Shaping an antibody against ribosomal protein bS20

The binder covers a helical surface of bS20, a protein of the bacterial small ribosomal subunit, where lysines, arginines and glutamates lie among exposed leucines and isoleucines. Every structure here is predicted, and each effect reflects a computed assessment of the interface rather than a measurement.

Target sequence: MPIIKSAIKRVRVEARRQKRNTITKNRYKELVKEFTALIGNGKTDEAAKLFPIVQKSLDMAVKKNLLHKNNVARKKSSLAKMLGNKPAANTETKPAAKKAPAKKEA

Starting antibody Fv: VH: QVQLVQSGAELKKPGSSVKVSCKASGYTLTDSYINWVKQAPGQGLEWIGRILFVASSAHYNQDFKDKATLTVDKSTNTAYMELSSLRSEDTAVYYCARDWGNDYNDWGQGTLVTVSS VL: DIQMTQSPSTLSASVGDRVTITCKASENVIYFLSWYQQKPGKAPKLLIYGIDDLETGVPSRFSGSGSGTDFTLTISSLQPDDFATYYCGQEKKLPVTFGQGTKVEVK

In silico complex, binder last:
């Protein structure tokens, strides 16, 4: 009797964990997609405001063992470079575009 | 507790525009999407689009891409939906809804927009 | 676009009845399926998210089940407060789409 109840509880815990992991994964992937789209459209100020939230979602994925700590560190660094780099050439002809920060690294 | 309060009912003529507000009280909308949903009289729910509050990043249903414009004002914690070139088929109740994750947890009370000549 | 098909469109029931409403998605929505309750003149209210998780304050007589494309909302013993229109909705893929609704009315 206790073994059967323990096995049922383990299956329910695993199913609930899998569901949360899927939601967490969808969340960080969606936010990274939003961020990269903002950068690609020259909306660097908006991307900068989103970046802390992207980082939090990636950290949650590490906490839930969906991503490795080192992989997240590399991803955060890659995304941070996008924020410091201008994705278009140095020609800014549209007045509505925010002034992107100059390329930070050589 | 989050509460979404929408602006009042609007009576509009064809060809005009309307801007509906959705103000949050008691909360931070920073990492939330604000969704907009249309319900024509006696009809079901139709998703117009959503806007990620912190980034002002809007996504639209293709059917509303040329009808609706979504914006936010972070200083007043308010989301807006503007409907342009109003026609009689735009007569509906319009809801805003906050998305915490992937679910519409909190809904505004709705704004009736009536378009008649 | 993912199309959501509810059945039945209208359901007549009495207090105490077990009520079952079905929702079918045209594509796999994984876990991104929610159920909403709407009463006349009121905004929709979230009942169930993630197929089977009850929103805070929702009575335990409500339950959700299903997977992939086929989902069910069950009210184990209908109460007077439960006469309303019910919608399923998916958020797996934009545009967000809803079922046509199921009106649960007094028999």
């Amino acid at each position: 009797m206790p073994i059967i109840k323990s096995a049922i509880k383990r299956v329910r815990v695993e199913a609930r964990r899998q569901k949360r992991n899927t939601i967490t994964k969808n969340r960080y992937k969606e936010l990274v997609k939003e961020f990269t789209a903002l950068i690609g459209n020259g909306k660097t100020d908006e991307a900068a405001k989103l970046f802390p939230i992207v980082q939090k979602s990636l950290d949650m994925a590490v906490k839930k063992n969906l991503l490795h700590k080192n992989n997240v560190a590399r991803k955060k660094s890659s995304l941070a470079k996008m924020l410091g780099n201008k994705p278009a050439a140095n020609t800014e002809t549209k007045p509505a575009a925010k002034k992107a920060p100059a390329k930070k690294e050589a | 507790q989050v509460q979404l309060v929408q602006s009042g009912a609007e009576l509009k003529k064809p060809g005009s525009s309307v801007k509906v507000s959705c103000k949050a009280s008691g909360y931070t909308l920073t990492d939330s999407y604000i969704n907009w949903v249309k319900q024509a009289p006696g009809q079901g729910l139709e998703w117009i689009g959503r806007i990620l509050f912190v980034a002002s990043s809007a996504h639209y249903n293709q059917d509303f891409k040329d009808k609706a414009t979504l914006t936010v004002d972070k200083s007043t914690n308010t989301a807006y939906m503007e409907l342009s070139s109003l026609r009689s088929e735009d007569t509906a109740v319009y809801y805003c809804a906050r998305d915490w994750g992937n679910d519409y947890n909190d809904w505004g009370q709705g704004t009736l927009v009536t378009v008649s000549s | 676009d993912i199309q959501m098909t509810q059945s039945p469109s209208t359901l007549s029931a009495s207090v105490g009845d077990r009520v079952t409403i079905t929702c079918k998605a045209s594509e796999n929505v994984i876990y991104f399926l929610s159920w909403y309750q709407q009463k006349p003149g009121k905004a929709p209210k979230l009942l169930i998210y993630g197929i089977d998780d009850l929103e805070t304050g929702v009575p335990s007589r409500f339950s959700g089940s299903g997977s992939g494309t086929d989902f069910t909302l069950t009210i184990s013993s209908l109460q007077p407060d439960d006469f309303a229109t019910y919608y399923c909705g998916q958020e797996k893929k934009l545009p967000v789409t809803f079922g046509q609704g199921t009106k649960v009315e007094v028999k």

Numbering is sequential along each chain. In the starting model, the light chain covers the target around K19, T22 and I23, while the heavy chain meets R27, E30, E34, K49, L50 and I53. Each step is made from, and compared with, the best design so far.

1. Q: What do heavy-chain V54I and light-chain D52Q do? A: The calculation strongly disfavors them. Heavy-chain V54, in CDR-H2, rests against target K49 and I53, and light-chain D52, in CDR-L2, forms a salt bridge with target K19. Isoleucine adds bulk and glutamine removes a charge. Either could hurt, but the variant has no reliable pose to inspect.

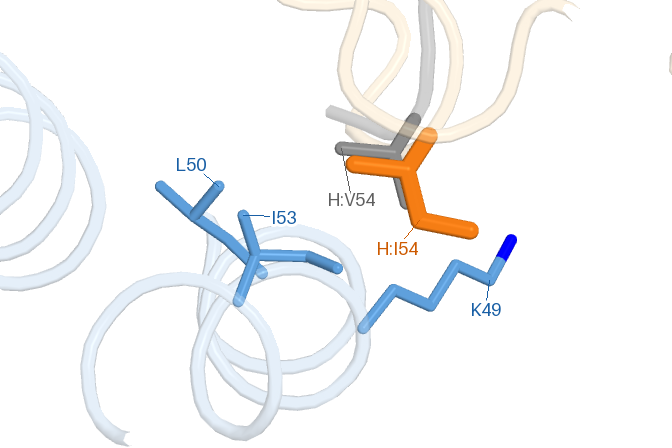
Heavy-chain V54I, with the old side chain in gray, the new one in orange and target K49, L50 and I53 in blue. Only one of the repeated predictions is pictured each time, with dashes for its possible hydrogen bonds; the description keeps to bonds found in a majority of the models.

2. Q: How do heavy-chain T30G and light-chain Y31F fare? A: Their predicted effect is strongly negative. Heavy-chain T30, in CDR-H1, only grazes target I53, while light-chain Y31, in CDR-L1, lies against target K19 and T22. Glycine may loosen its loop and phenylalanine lacks the tyrosine hydroxyl, but the new contacts are too uncertain to show which matters.

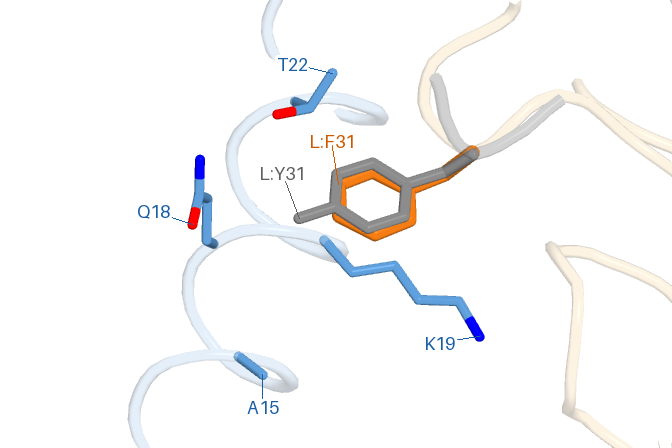
Light-chain Y31F beside target A15, Q18, K19 and T22.

3. Q: What follows from heavy-chain Y33N and V54D? A: The pair is heavily disfavored by the calculation. Heavy-chain Y33, in CDR-H1, hydrogen-bonds to target E30 and E34, which asparagine may be too short to reach. Aspartate would put a charge beside nonpolar target I53. Both explanations are inferences, since the variant cannot be placed with confidence.

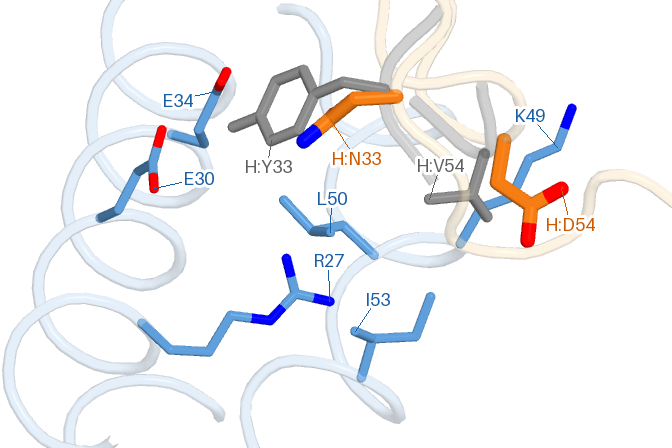
Heavy-chain Y33N and V54D laid onto the earlier pose, near target E30, E34, K49 and I53.

4. Q: What about heavy-chain A55S with light-chain Y31S? A: A large negative effect is predicted. Heavy-chain A55, in CDR-H2, brushes target L38 and E46, and serine makes it more polar. In the light chain, serine removes the ring that covers target K19 and T22, a plausible cost, though no dependable pose emerges.

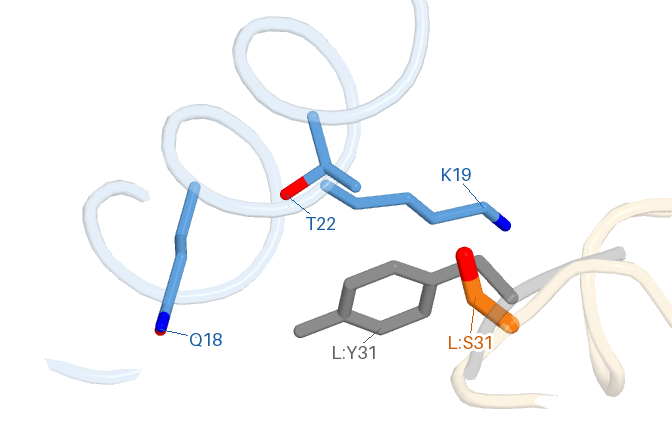
Light-chain Y31S laid onto the earlier pose, with target Q18, K19 and T22.

5. Q: How does the design respond to heavy-chain D31N and light-chain Y31F? A: The calculation disfavors them, so the starting design stays. Heavy-chain D31, in CDR-H1, contacts target I53 and holds target R27 through a salt bridge and a backbone hydrogen bond. Neutral asparagine cannot keep the salt bridge, but the new pose is uncertain and the light-chain mutation may contribute.

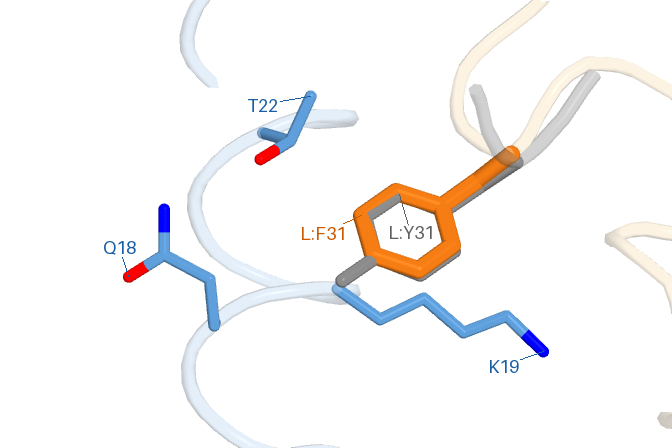
Light-chain Y31F near target Q18, K19 and T22.

6. Q: What does light-chain I30K do alone? A: Its predicted effect is positive, and it is carried forward. This CDR-L1 position only skims target T22 before and after, so the contacts do not explain the gain. Lysine may simply suit the edge of the interface better than a nonpolar isoleucine.

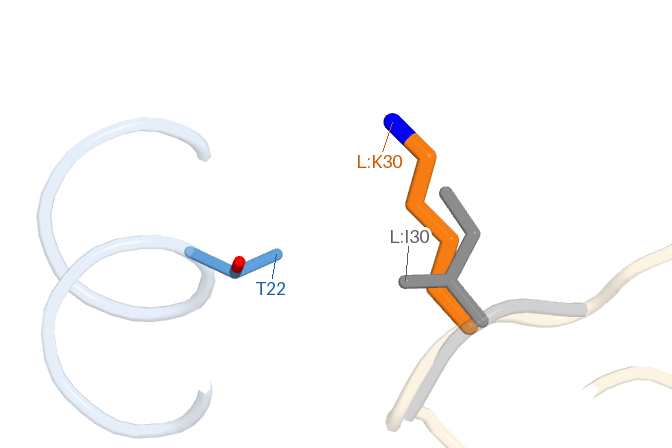
Light-chain I30K next to target T22.

7. Q: What comes of heavy-chain Y33F with light-chain L94S? A: They are strongly disfavored by the calculation. The tyrosine leans on target E30 and hydrogen-bonds to E34, whereas phenylalanine merely grazes target R27. The pose shifts, and heavy-chain D31 loses its backbone hydrogen bond to R27. Light-chain position 94, in CDR-L3, has no consistent contact either way, making the missing hydroxyl the likelier cause.

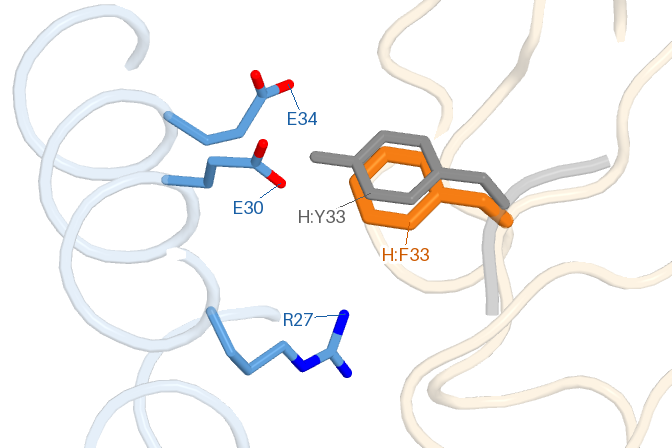
Heavy-chain Y33F with target R27, E30 and E34.

8. Q: What happens with heavy-chain R50I and light-chain D52I? A: The predicted effect is sharply negative. Heavy-chain R50, in CDR-H2, forms a salt bridge with target E30, as light-chain D52 does with target K19. Isoleucine can replace neither charge pairing, though without a trustworthy pose or separate mutations the cost cannot be divided between them.

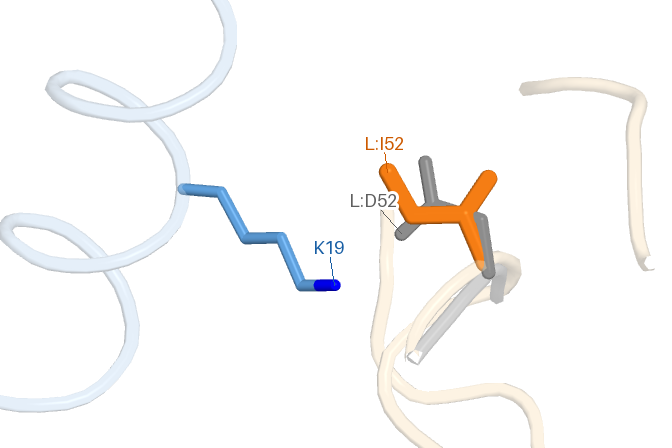
Light-chain D52I laid onto the earlier pose, beside target K19.

9. Q: How do heavy-chain A55V and N102G compare with the best design so far? A: The calculation disfavors them. Valine turns alanine's glancing contacts into packing against target L38, E46, K49 and L50, while glycine in CDR-H3 gives up asparagine's faint contact with target I23. The contacts alone do not explain the decline; a more flexible loop might.

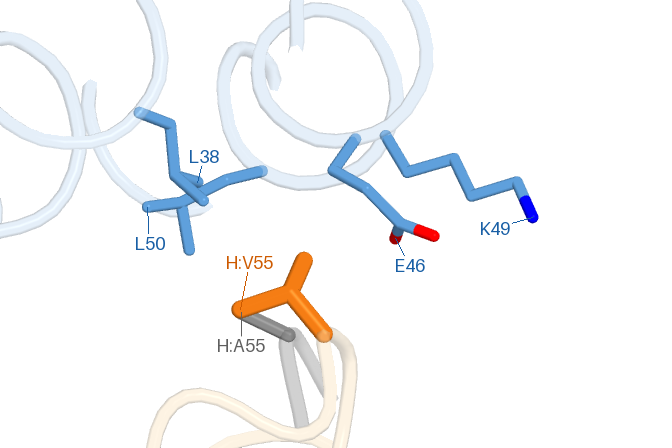
Heavy-chain A55V, with the old binder laid onto the new pose, near target L38, E46, K49 and L50.

10. Q: What is the effect of heavy-chain A55N with light-chain F32M? A: It is predicted to be strongly negative. Light-chain F32, in CDR-L1, sits against target T22, I23 and N26, where flexible methionine may fit less well than a flat ring. Asparagine also brings a polar group near target L38. The variant's placement is too doubtful to check either idea.

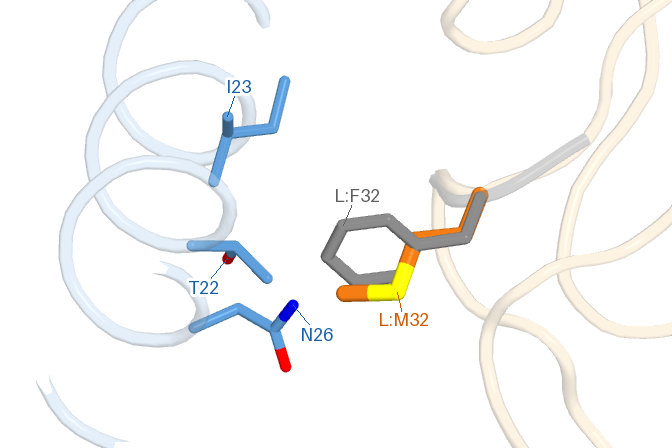
Light-chain F32M laid onto the earlier pose, with target T22, I23 and N26.

11. Q: What do heavy-chain D31E and G101R bring? A: The calculation favors them, and both are kept. Glutamate retains aspartate's contact with target I53 but trades the backbone hydrogen bond to target R27 for a salt bridge with K56. Neither residue at position 101, in CDR-H3, contacts the target steadily. Glutamate's longer reach is therefore a plausible explanation, though it is not tested alone.

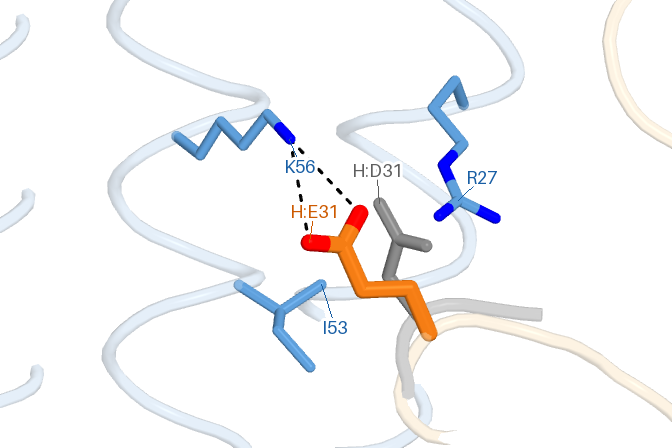
Heavy-chain D31E among target R27, I53 and K56.

12. Q: How do heavy-chain Y33W and H59D turn out? A: Their predicted effect is large and negative. Tryptophan only brushes target E30 and E34, losing tyrosine's packing and its hydrogen bond to E34. In CDR-H2, aspartate replaces histidine's marginal contact with E34 by a nearby negative charge, which probably repels it. The pose moves, and heavy-chain V54 loses contact with target L50.

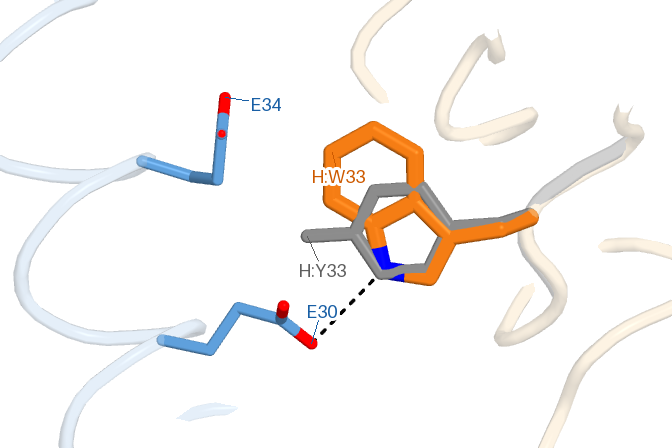
Heavy-chain Y33W, with the old binder laid onto the new pose, beside target E30 and E34.

13. Q: What about light-chain F32Y and D52Y? A: The calculation strongly disfavors this pair. At position 32, tyrosine keeps target I23 and N26 and adds a hydrogen bond to N26, but loses the packing on T22. At position 52, salt bridges to target R16 and K19 give way to slight contact with A15 and K19, which may be the greater loss.

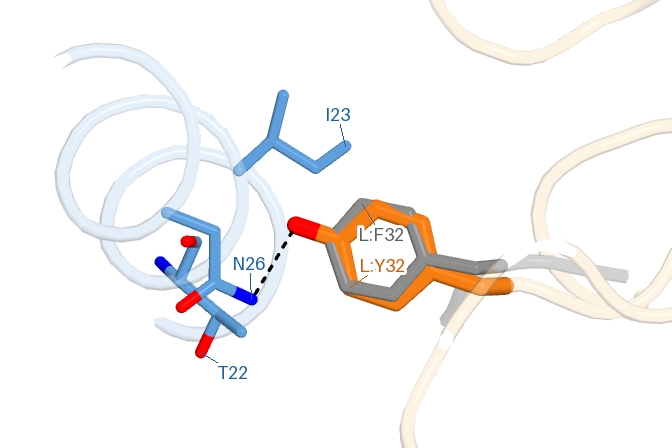
Light-chain F32Y with target T22, I23 and N26.

14. Q: What does light-chain Y31S do by itself? A: The predicted effect is negative. Tyrosine lies against both target K19 and T22, whereas serine reaches only K19. This single mutation suggests that the ring is useful because it spans neighboring turns of the target helix.

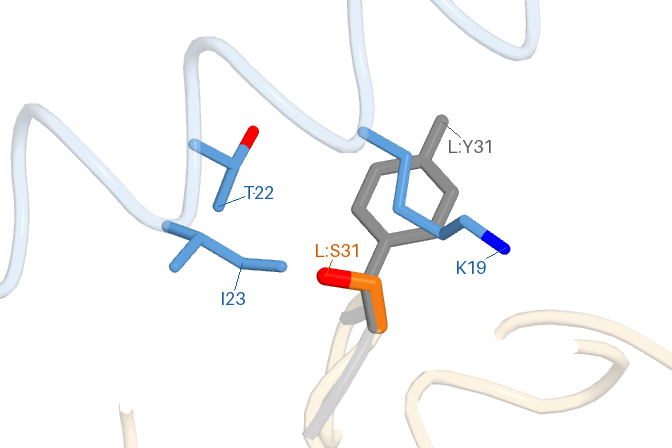
Light-chain Y31S, with the old binder laid onto the new pose, near target K19, T22 and I23.

15. Q: What results from heavy-chain R101F with light-chain G50Q? A: They are strongly favored by the calculation, and both are carried forward. Where arginine has no lasting contact, phenylalanine settles against target R27, E30 and L31, probably using the carbon stems of the charged residues. Glutamine, in CDR-L2, keeps glycine's backbone hydrogen bond to target K19 and adds packing on I23. As the pose shifts, heavy-chain W100 meets target L31 and I53, and heavy-chain D103 forms a salt bridge with target R27. These gains apparently outweigh the lost salt bridges from heavy-chain R50 to target E30 and light-chain D53 to target R16, and the lost contact of heavy-chain V54 with target L50. Neither mutation can be credited alone.

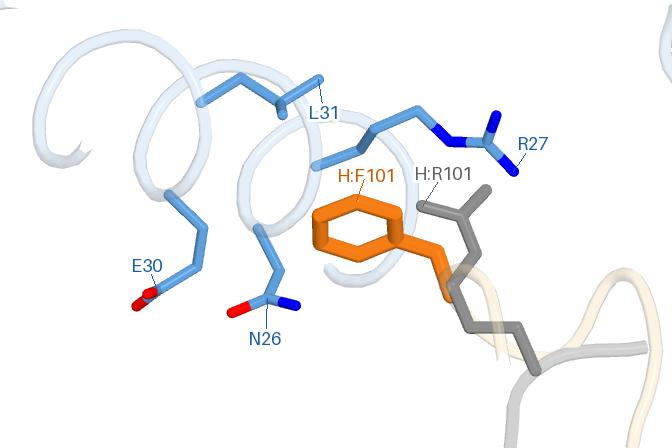
Heavy-chain R101F, with the old binder laid onto the new pose, among target N26, R27, E30 and L31.

16. Q: How do light-chain K30Q and Y49Q fare? A: The predicted effect is about neutral, and neither is kept. Position 30 still only grazes target T22, and framework position 49 has no regular contact before or after. The pose shifts and heavy-chain N102 gains a hydrogen bond to target R27, without a clear net benefit.

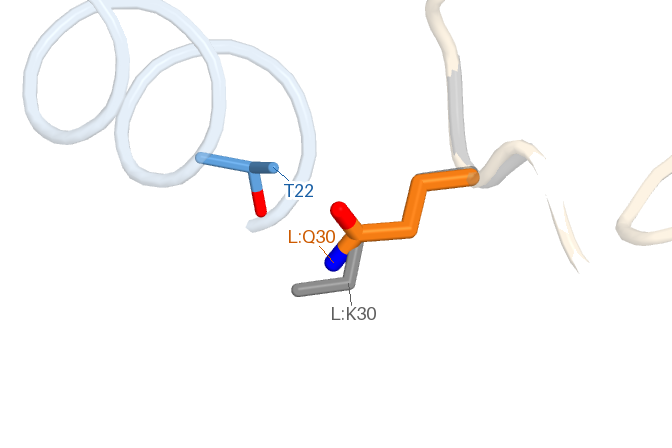
Light-chain K30Q next to target T22.

The best design overall comes from step 15. It carries heavy-chain D31E and G101F (by way of arginine) and light-chain I30K and G50Q. The calculation strongly favors it over the start, and its interface is predicted with confidence.

Final sequence: VH: QVQLVQSGAELKKPGSSVKVSCKASGYTLTESYINWVKQAPGQGLEWIGRILFVASSAHYNQDFKDKATLTVDKSTNTAYMELSSLRSEDTAVYYCARDWFNDYNDWGQGTLVTVSS VL: DIQMTQSPSTLSASVGDRVTITCKASENVKYFLSWYQQKPGKAPKLLIYQIDDLETGVPSRFSGSGSGTDFTLTISSLQPDDFATYYCGQEKKLPVTFGQGTKVEVK

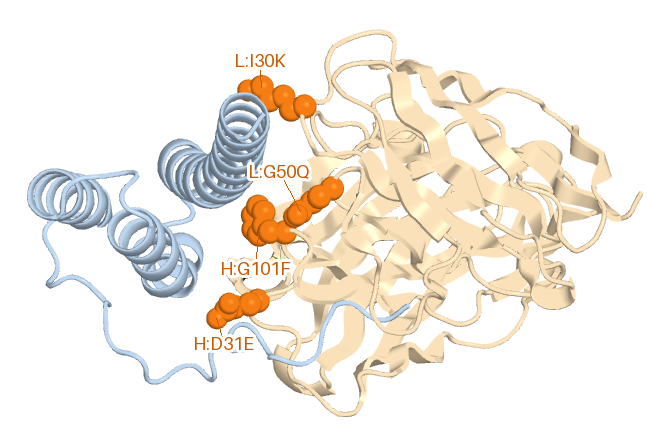
The final complex, with the target in pale blue, the binder in pale orange and side chains that differ from the start as orange spheres.

For this target, the predictions favor nonpolar packing bordered by matched charges. In the heavy chain, aromatic W100 and F101 and aliphatic L52 and V54 cover the surface around target L31, L50 and I53. Heavy-chain Y33 and S57 offer hydroxyls to target E34, while acidic E31 and D103 pair with target K56 and R27, respectively. In the light chain, the rings of Y31 and F32 join Q50 along the target helix from K19 to N26, and acidic D52 and D53 hold target K19.

The predictions argue against shrinking light-chain Y31 to serine. On the less direct evidence of paired mutations, they also disfavor replacing heavy-chain Y33 or light-chain F32, removing the charge of light-chain D52, and placing an acid beside target E34.